# Worked Problems in Binder Design: A Three-Helix Minibinder on a Methyltransferase

The target is a protein-L-isoaspartate O-methyltransferase family protein from Rhizobiaceae; the sequence used may be one domain of it. Enzymes of this family help repair damaged proteins by methylating abnormal aspartate residues.

Target sequence: MTDLINVGSGDVVLEIGTGSGYQAAVLSPIATKVYSIEIIPDLGKRAAARLAEFRFDNVEVKVGDGYHGWPAHAPFDGIVVTAAASHIPPPLIEQLAKGGRMVVPVGGPFGTQVEKRGDGSITTRQLLPVSFVPLRGGRTR

The binder is a 74-residue minibinder with three helices.

Starting binder sequence: YFNFFIKIYRDFNRFQRKFKKMPKNKKERRKVLKEFKKKFEKFAKKGNKKMKKLAKKAMKFFLDIFEEEIDKAA

Predicted complex (target, then binder):
Amino acid sequence: MTDLINVGSGDVVLEIGTGSGYQAAVLSPIATKVYSIEIIPDLGKRAAARLAEFRFDNVEVKVGDGYHGWPAHAPFDGIVVTAAASHIPPPLIEQLAKGGRMVVPVGGPFGTQVEKRGDGSITTRQLLPVSFVPLRGGRTR
Amino acid sequence: YFNFFIKIYRDFNRFQRKFKKMPKNKKERRKVLKEFKKKFEKFAKKGNKKMKKLAKKAMKFFLDIFEEEIDKAA
Repeated sequence: MTDLINVGSGDVVLEIGTGSGYQAAVLSPIATKVYSIEIIPDLGKRAAARLAEFRFDNVEVKVGDGYHGWPAHAPFDGIVVTAAASHIPPPLIEQLAKGGRMVVPVGGPFGTQVEKRGDGSITTRQLLPVSFVPLRGGRTR
Repeated sequence: YFNFFIKIYRDFNRFQRKFKKMPKNKKERRKVLKEFKKKFEKFAKKGNKKMKKLAKKAMKFFLDIFEEEIDKAA
């Protein structure tokens, strides 16, 4: 929480794929603001209602296509993609703030992390099962 | 704190997948939910005061989701 979010009091997170709202609920206490996009209207409406009912007041849900992000509120300090993706959407990279990180379910069983550096350059790394899926008793961590 | 966020995110996704795969038996679904709740409460005890409060709020939200799903299933 403090490493990613405490660095900026304006830590703003975008989630693609709201679902039931459970991930937004996890992000809400960590971030200053959470924007979440859900393509299924009934699912997005129910999630928004439940988030409001339980007083996750810093979460805003939009029904729509998340591929293009949410330019009106960009840039984002963090982007989490939980919907299926065949590649890393370029608009989300553009909307990622300098110093920000994005996780997408592409390039492996645990997804890919994208980081935008202070100079605007992009680095990517495949996320690994460092805590949960040891290959053969590798205990380096 | 990044590892804390990753763990919470991963645990919730894992639970949702497991829960969805068990549609036949309300008893089993409640058992799995109870186990998840116990795990989460144990994790929350290790956190500082702020983390404990946030974890409890998140758990109430999750219970509402899954209790709704259990009641909805015939």

Structures and changes in binding alike are a computational model's predictions; none of them was observed in an experiment.

In the starting model, helices 1 and 3 of the binder make the contacts, and helix 2 makes none. On helix 1, the binder's F5 packs against the target's V26 and I30, F12 packs on Y22, and Y9, N13 and Q16 hydrogen-bond to Q23 or Y22. On helix 3, F61 is the most deeply engaged residue, touching G21, Y22, A25, R50, L51, F54 and F56. Nearby, L54 packs on P29, K60 on F54, and K57 on F56, with a hydrogen bond to the backbone of R55. F62 and I65 add further packing. The acids D64 and E68 form salt bridges with R50, and E68 also reaches R46.

Each design below is compared with the template, meaning the best design so far. The starting binder is the first template.

## Design 1: D64→Y

Problem: Claim: the D64→Y variant is a better binder than the template. Agree or disagree?

Solution: Disagree; it is predicted to bind worse, so the template stays. In the template, the binder's D64 forms a salt bridge with the target's R50 and packs on F54, although the target's acidic E53 is close by. The model cannot place Y64 reliably. A likely reason is charge: tyrosine is neutral and cannot replace the salt bridge.

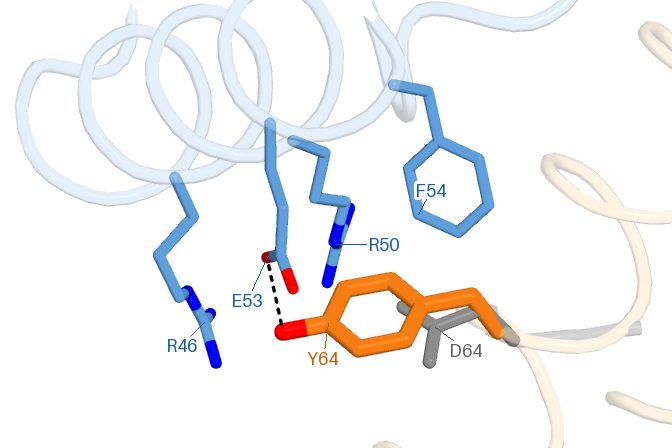
Close-up of D64→Y with target residues R46, R50, E53 and F54; the old side chain is gray, the new one orange and the target's residues blue. Only one of the repeated predictions is pictured each time, with dashes for its possible hydrogen bonds; the text counts only contacts that most of the models share.

## Design 2: Y1→D/I8→M/K60→I

Problem: Is complex formation with the target favoured or disfavoured by Y1→D/I8→M/K60→I?

Solution: Neither; the model expects formation to be essentially unaffected, and the template stays. Y1 has no lasting contact, and D1 only just reaches the target's D3. At position 8, I8 grazes V26 while M8 packs on it. K60 and I60 both pack on F54. The small gain at position 8 may simply be too little to matter, though three mutations made together cannot be judged separately.

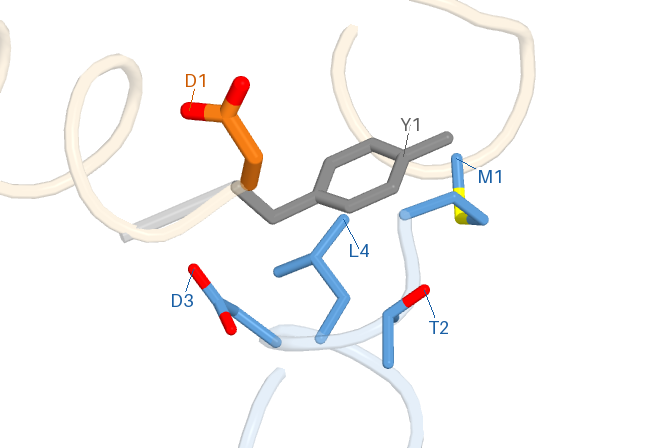
Close-up of Y1→D with target residues M1, T2, D3 and L4.

## Design 3: F61→E

Problem: Could you kindly advise me whether F61→E weakens or strengthens the grip of this binder on the target?

Solution: It weakens it, according to the prediction, and the template is kept. F61 sits on helix 3 among the target's G21, Y22, A25, L51, F54 and F56, and also touches R50. E61 has no dependable position in the model. The probable cause is polarity: a charged side chain is poorly suited to a largely hydrophobic pocket, even with an arginine at its edge.

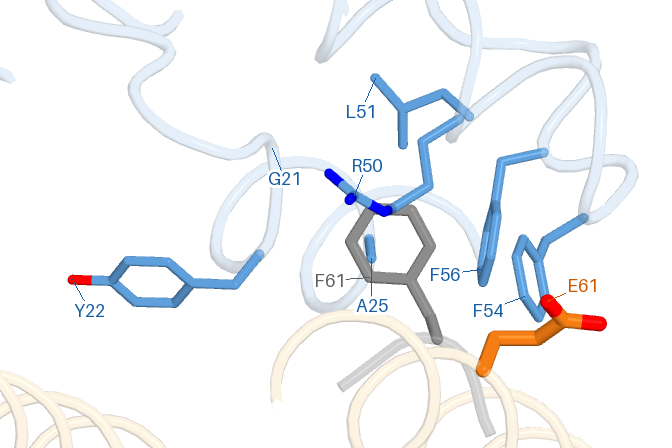
Close-up of F61→E, the variant laid onto the earlier design's pose, with target residues G21, Y22, A25, R50, L51, F54 and F56.

## Design 4: I8→W/F61→E

Problem: My supervisor asked me to check this, so I would be grateful for your help: is the I8→W/F61→E version a better binder than the template?

Solution: No, it is predicted to be a poorer binder, and the template is unchanged. I8 has only a marginal contact with the target's V26, whereas F61 fills the aromatic pocket. Neither W8 nor E61 is placed with confidence. F61→E is already predicted to be harmful alone, which probably accounts for at least part of the loss; the share due to W8 is unknown.

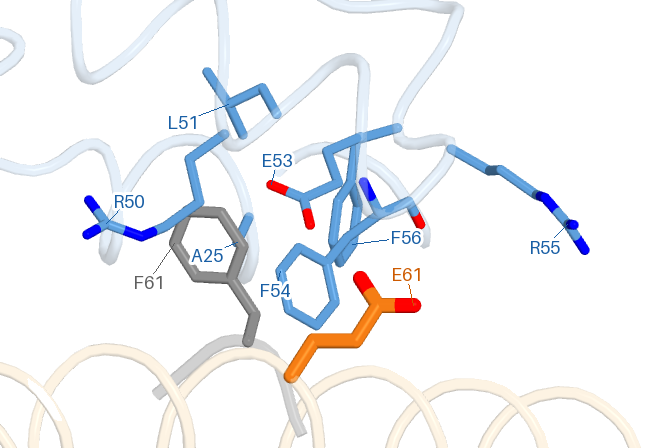
Close-up of F61→E, the variant laid onto the earlier design's pose, with target residues A25, R50, L51, E53, F54, R55 and F56.

## Design 5: D11→N

Problem: Had the binder carried D11→N, would it have held onto the target more firmly?

Solution: No, about as firmly as before, by the model's estimate; the template stays. D11 is on helix 1 but has no lasting contact with the target, and neither does N11. The mutation removes a negative charge, and the modelled pose shifts. With no direct contact at stake, a small effect is unsurprising, but the contacts do not explain the shift.

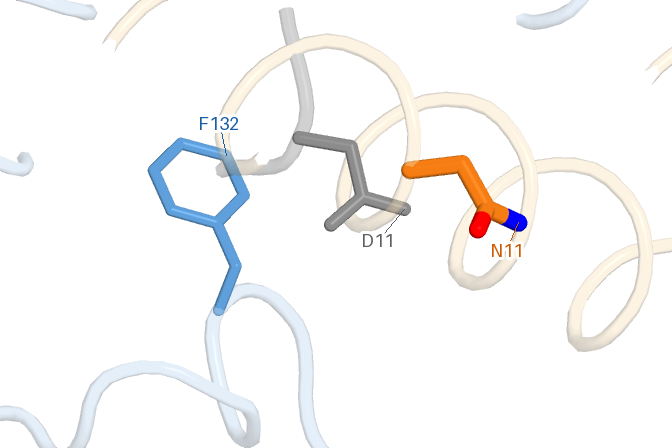
Close-up of D11→N with target residue F132.

## Design 6: F2→R/L54→F

Problem: Claim: the F2→R/L54→F variant is a better binder than the template. Agree or disagree?

Solution: Agree; it is predicted to bind better, and it becomes the new template. F2, near the start of helix 1, has no steady contact, while R2 hydrogen-bonds to the backbone of the target's V7. On helix 3, L54 packs on P29; F54 keeps that contact and adds the target's F56. Both changes plausibly help, one through polarity and the other through a larger aromatic surface, but they were not tested apart.

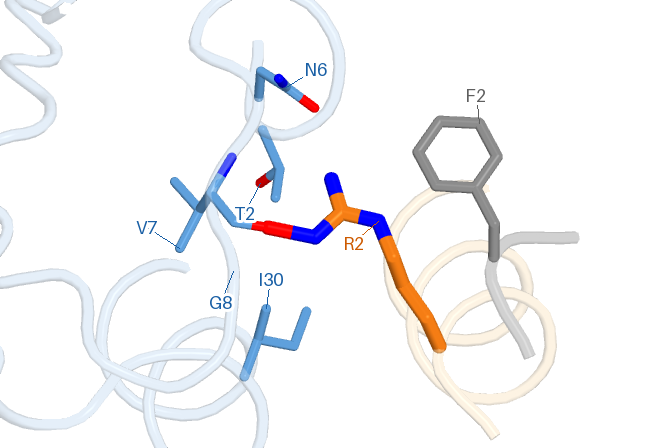
Close-up of F2→R, the old binder laid onto the new pose, with target residues T2, N6, V7, G8 and I30.

## Design 7: R2→N/Y9→S/D64→W

Problem: Is complex formation with the target favoured or disfavoured by R2→N/Y9→S/D64→W?

Solution: Strongly disfavoured, in the model's prediction, so the template stays. Here R2 bonds to the backbone of V7, Y9 hydrogen-bonds to Q23 and packs on Q23 and V26, and D64 now bridges both R46 and R50. None of the three replacements has a trustworthy position. Losing a charge pair and an aromatic contact together could explain the large drop, but the mutations cannot be ranked.

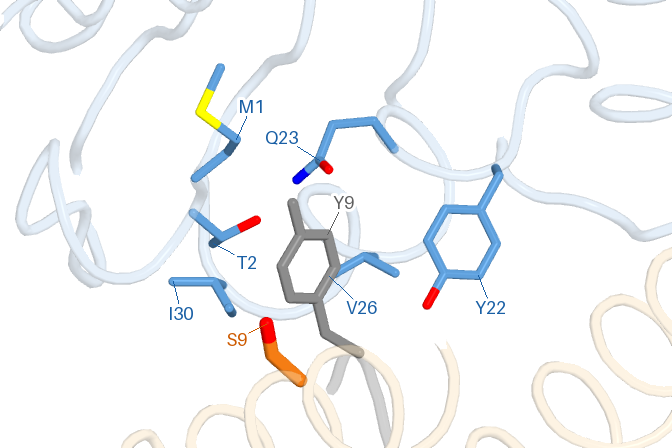
Close-up of Y9→S with target residues M1, T2, Y22, Q23, V26 and I30.

## Design 8: G47→K/F61→A/D64→S

Problem: Could you kindly advise me whether G47→K/F61→A/D64→S weakens or strengthens the grip of this binder on the target?

Solution: The model predicts that it weakens it, and the template is retained. Position 47, in a loop, touches nothing steadily before or after. A61 keeps packing on R50 and F54 and gains a backbone hydrogen bond to R50, but loses G21, Y22, A25, L51 and F56. S64 has no steady contact, so both salt bridges go. Alanine's small size and serine's lack of charge are likely contributors, in unknown proportion.

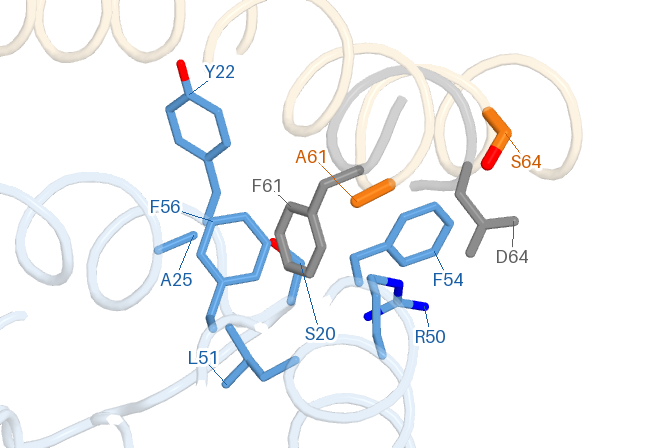
Close-up of F61→A and D64→S with target residues S20, Y22, A25, R50, L51, F54 and F56.

## Design 9: D64→Y

Problem: My supervisor asked me to check this, so I would be grateful for your help: is the D64→Y version, now built on the newer template, a better binder than that template?

Solution: No, it is predicted to be a poorer binder, and the template remains. D64 now bridges R46 as well as R50, and packs on R50 and F54. Y64 again lacks a reliable position. The inference from Design 1 still fits: a neutral ring cannot stand in for an acid facing two arginines.

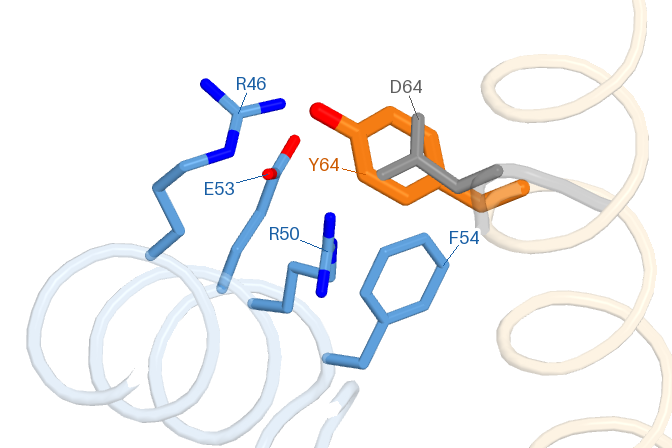
Close-up of D64→Y with target residues R46, R50, E53 and F54.

## Design 10: A58→L

Problem: Had the binder carried A58→L, would it have held onto the target more firmly?

Solution: Yes, more firmly, the model predicts, and this design becomes the template. A58, on helix 3, makes only slight contact with the target's F56. L58 packs on A25, V26 and F56. The larger hydrophobic side chain probably covers more of this greasy surface. Elsewhere, the binder's Y1 now packs on P29, while Y9 loses V26 and F54 loses F56.

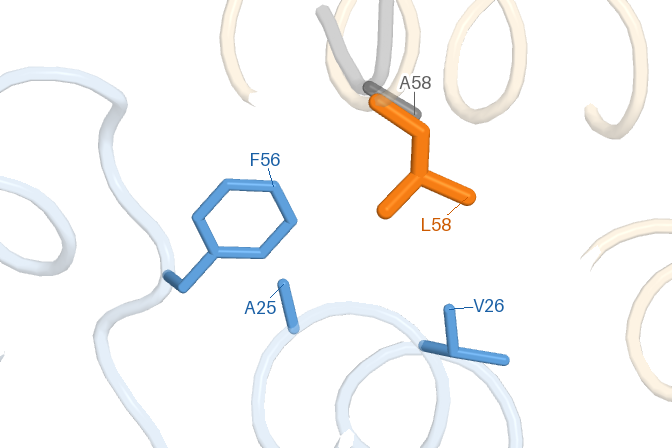
Close-up of A58→L with target residues A25, V26 and F56.

## Design 11: Y1→S

Problem: Claim: the Y1→S variant is a better binder than the template. Agree or disagree?

Solution: Agree; it is predicted to bind better, and it is carried forward as the template. This is surprising, because Y1 packs on the target's P29 and hydrogen-bonds to its backbone, whereas S1 has no steady contact. Elsewhere, R2 gains packing on V7 and Y9 on V26, while F12 loses Y22. These exchanges do not clearly explain the improvement.

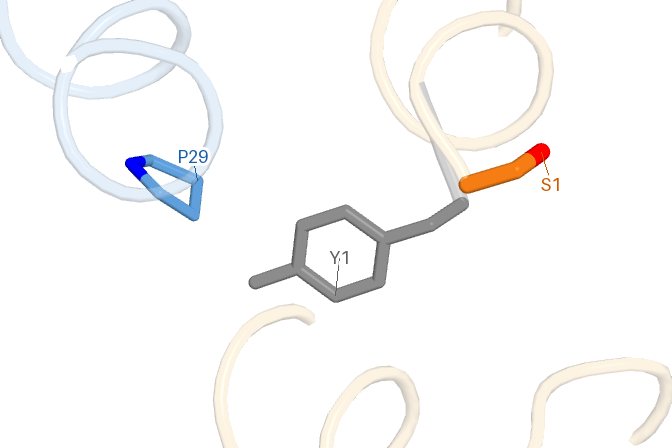
Close-up of Y1→S with target residue P29.

## Design 12: N13→L/K57→M/K60→Q

Problem: Is complex formation with the target favoured or disfavoured by N13→L/K57→M/K60→Q?

Solution: Favoured, by the model's reckoning, and this design is the new template. L13 packs on Y22, where N13 hydrogen-bonded to it. M57 packs on R55 and F56, giving up K57's hydrogen bond to the backbone of R55. Q60 still packs on F54, as K60 did. Less polar side chains beside aromatic residues may help, but the three mutations share the credit. F12 regains Y22, while Q16 loses its hydrogen bond there.

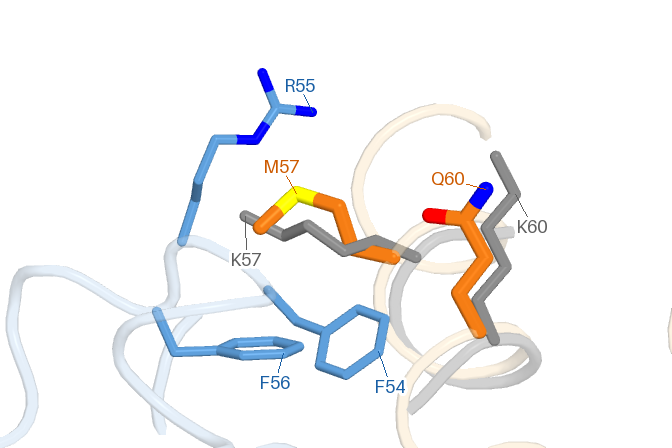
Close-up of K57→M and K60→Q with target residues F54, R55 and F56.

## Design 13: L63→V

Problem: Could you kindly advise me whether L63→V weakens or strengthens the grip of this binder on the target?

Solution: Neither; the predicted grip is essentially unchanged, and the template stays. L63 is on helix 3 but has no steady contact with the target, and nor does V63. Swapping one hydrophobic residue for a slightly smaller one away from the interface would be expected to matter little. The neighbouring F62 gains packing on Y22, without a clear predicted benefit.

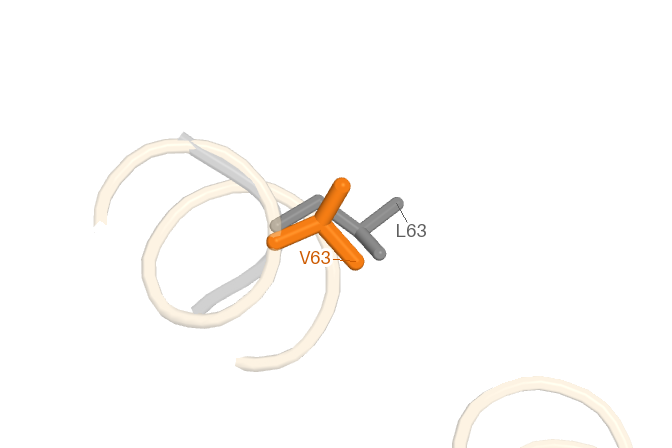
Close-up of L63→V, with no target residue close enough to be drawn.

## Design 14: M57→K/F62→L

Problem: My supervisor asked me to check this, so I would be grateful for your help: is the M57→K/F62→L version a better binder than the template?

Solution: No, it is predicted to be a much poorer binder, and the template is kept. K57 recovers the hydrogen bond to the backbone of R55 and still packs on F56, but loses its packing on R55. L62 packs on Y22 instead of V26. F61 also loses Y22, and D64 its packing on R50. Replacing a phenylalanine with a smaller, non-aromatic residue may contribute, but the contacts alone hardly account for so large a drop.

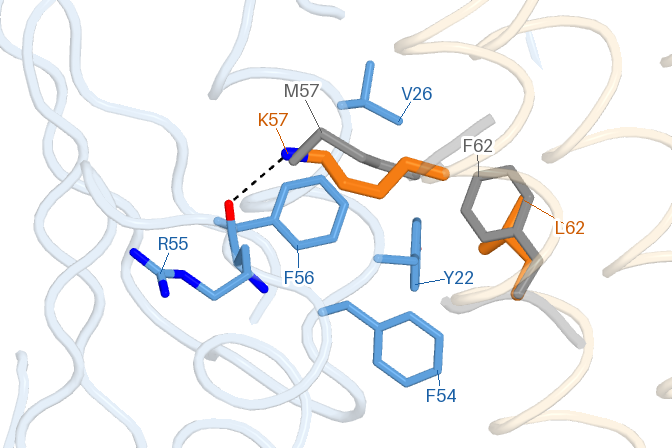
Close-up of M57→K and F62→L with target residues Y22, V26, F54, R55 and F56.

## Design 15: Q60→H/D64→S/E68→V

Problem: Had the binder carried Q60→H/D64→S/E68→V, would it have held onto the target more firmly?

Solution: No, less firmly, on the model's prediction; the template stands. H60 packs on F54 just as Q60 does. S64 hydrogen-bonds to R50 and still packs on F54, but the salt bridges to R46 and R50 are gone. V68 has no steady contact, so E68's bridges to the same arginines vanish too. The loss of two negative charges opposite two arginines is the likeliest reason, with the individual shares unresolved.

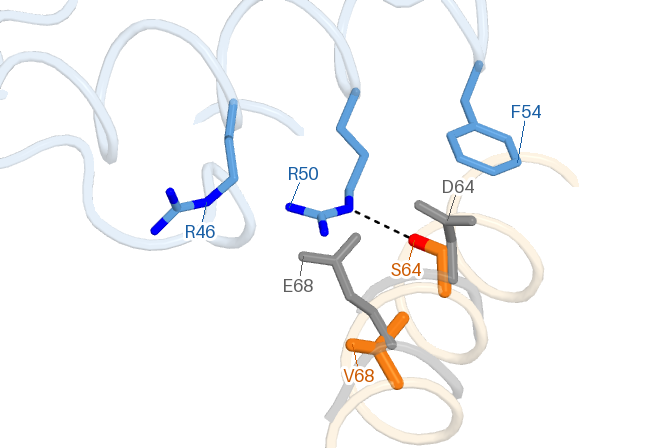
Close-up of D64→S and E68→V with target residues R46, R50 and F54.

## Design 16: E68→W

Problem: Claim: the E68→W variant is a better binder than the template. Agree or disagree?

Solution: Disagree; it is predicted to bind far worse, and the template does not change. E68, towards the end of helix 3, forms salt bridges with R46 and R50. W68 has no steady contact. D64 also loses its bridge to R46 and its packing on R50, and I6 loses T2. Exchanging an acid for a bulky neutral residue probably undoes the charge pairing here.

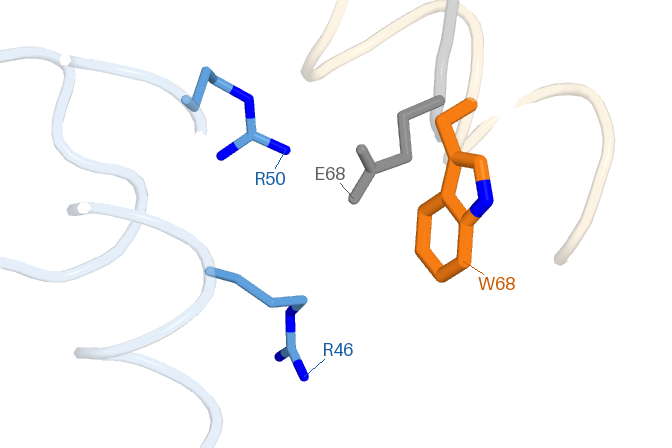
Close-up of E68→W with target residues R46 and R50.

## Design 17: K31→R

Problem: Is complex formation with the target favoured or disfavoured by K31→R?

Solution: Neither; formation is predicted to be about equally favourable, and the template stays. Position 31 is on helix 2, away from the target, and has no steady contact with either residue. Both side chains are positively charged, which fits the small effect. R2 loses its hydrogen bond to the backbone of V7, with no clear predicted cost.

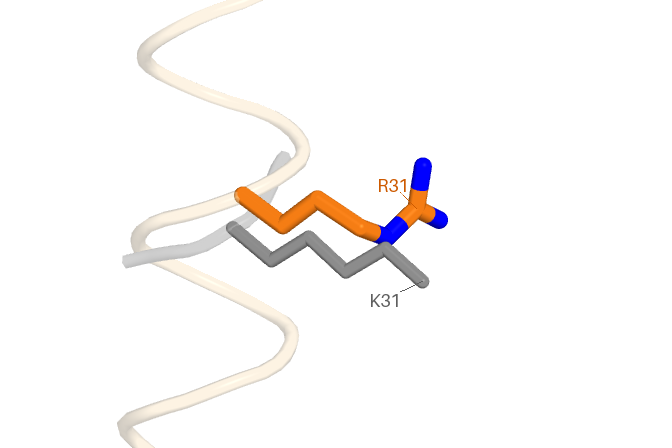
Close-up of K31→R, with no target residue close enough to be drawn.

## Design 18: R10→W

Problem: Could you kindly advise me whether R10→W weakens or strengthens the grip of this binder on the target?

Solution: Neither; the predicted grip is about the same, so the template is retained. R10, on helix 1, forms a salt bridge with the target's D3. W10 gives that up, but packs on F132 and hydrogen-bonds to its backbone. One plausible reading is that the aromatic contact makes up for the lost charge pair.

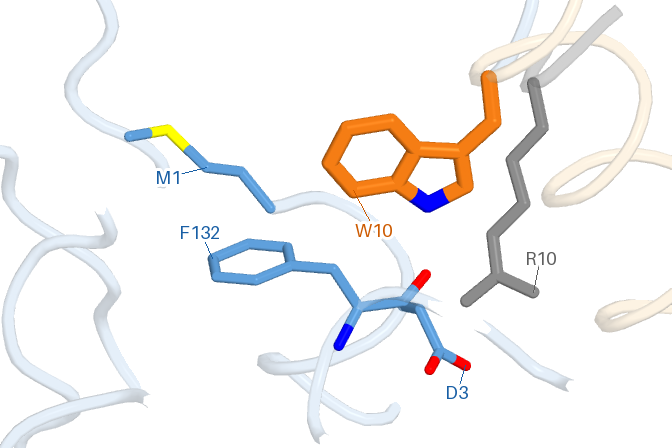
Close-up of R10→W with target residues M1, D3 and F132.

## The Final Design

The overall best is the template set by Design 12. It differs from the starting binder by Y1→S, F2→R, N13→L, L54→F, K57→M, A58→L and K60→Q, and is predicted to bind far better than that binder.

Final binder sequence: SRNFFIKIYRDFLRFQRKFKKMPKNKKERRKVLKEFKKKFEKFAKKGNKKMKKFAKMLMQFFLDIFEEEIDKAA

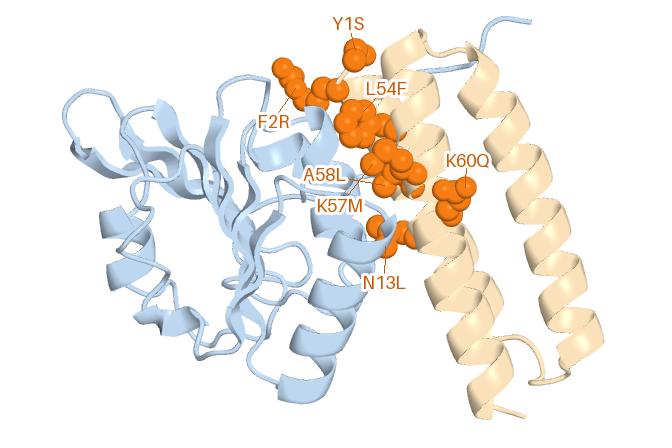
The whole final complex, with the target pale blue, the binder pale orange, and the side chains that differ from the start shown as orange spheres.

## What This Target Wants from a Binder

The predictions favor a binder whose helix 3 joins a hydrophobic stretch to an acidic end. Position 61 needs a large aromatic residue: F61 fills the pocket around Y22, A25, L51, F54 and F56. Glutamate there is predicted to be harmful by itself, and alanine appears only in a weaker combination. Position 58 favors leucine over alanine, the clearest single gain from added packing.

Positions 64 and 68 need acids to face R46 and R50. Tyrosine at 64 and tryptophan at 68 are each predicted to be costly alone. Serine or tryptophan at 64, and valine at 68, occur only in weaker combinations, which agree without proving each case.

Other lessons are less certain. R2 with F54, and then L13 with M57 and Q60, arrive in favorable groups, so no member can claim the credit. Y9 and F62 look worth keeping, but their replacements were tested only alongside other mutations. Position 10 tolerates either arginine or tryptophan, and serine at position 1 is favored for reasons the contacts do not reveal.

What to avoid, then, is charge in the aromatic pocket and neutral residues opposite the arginine pair. Changes away from the interface, as at positions 31 and 63, are predicted to alter little.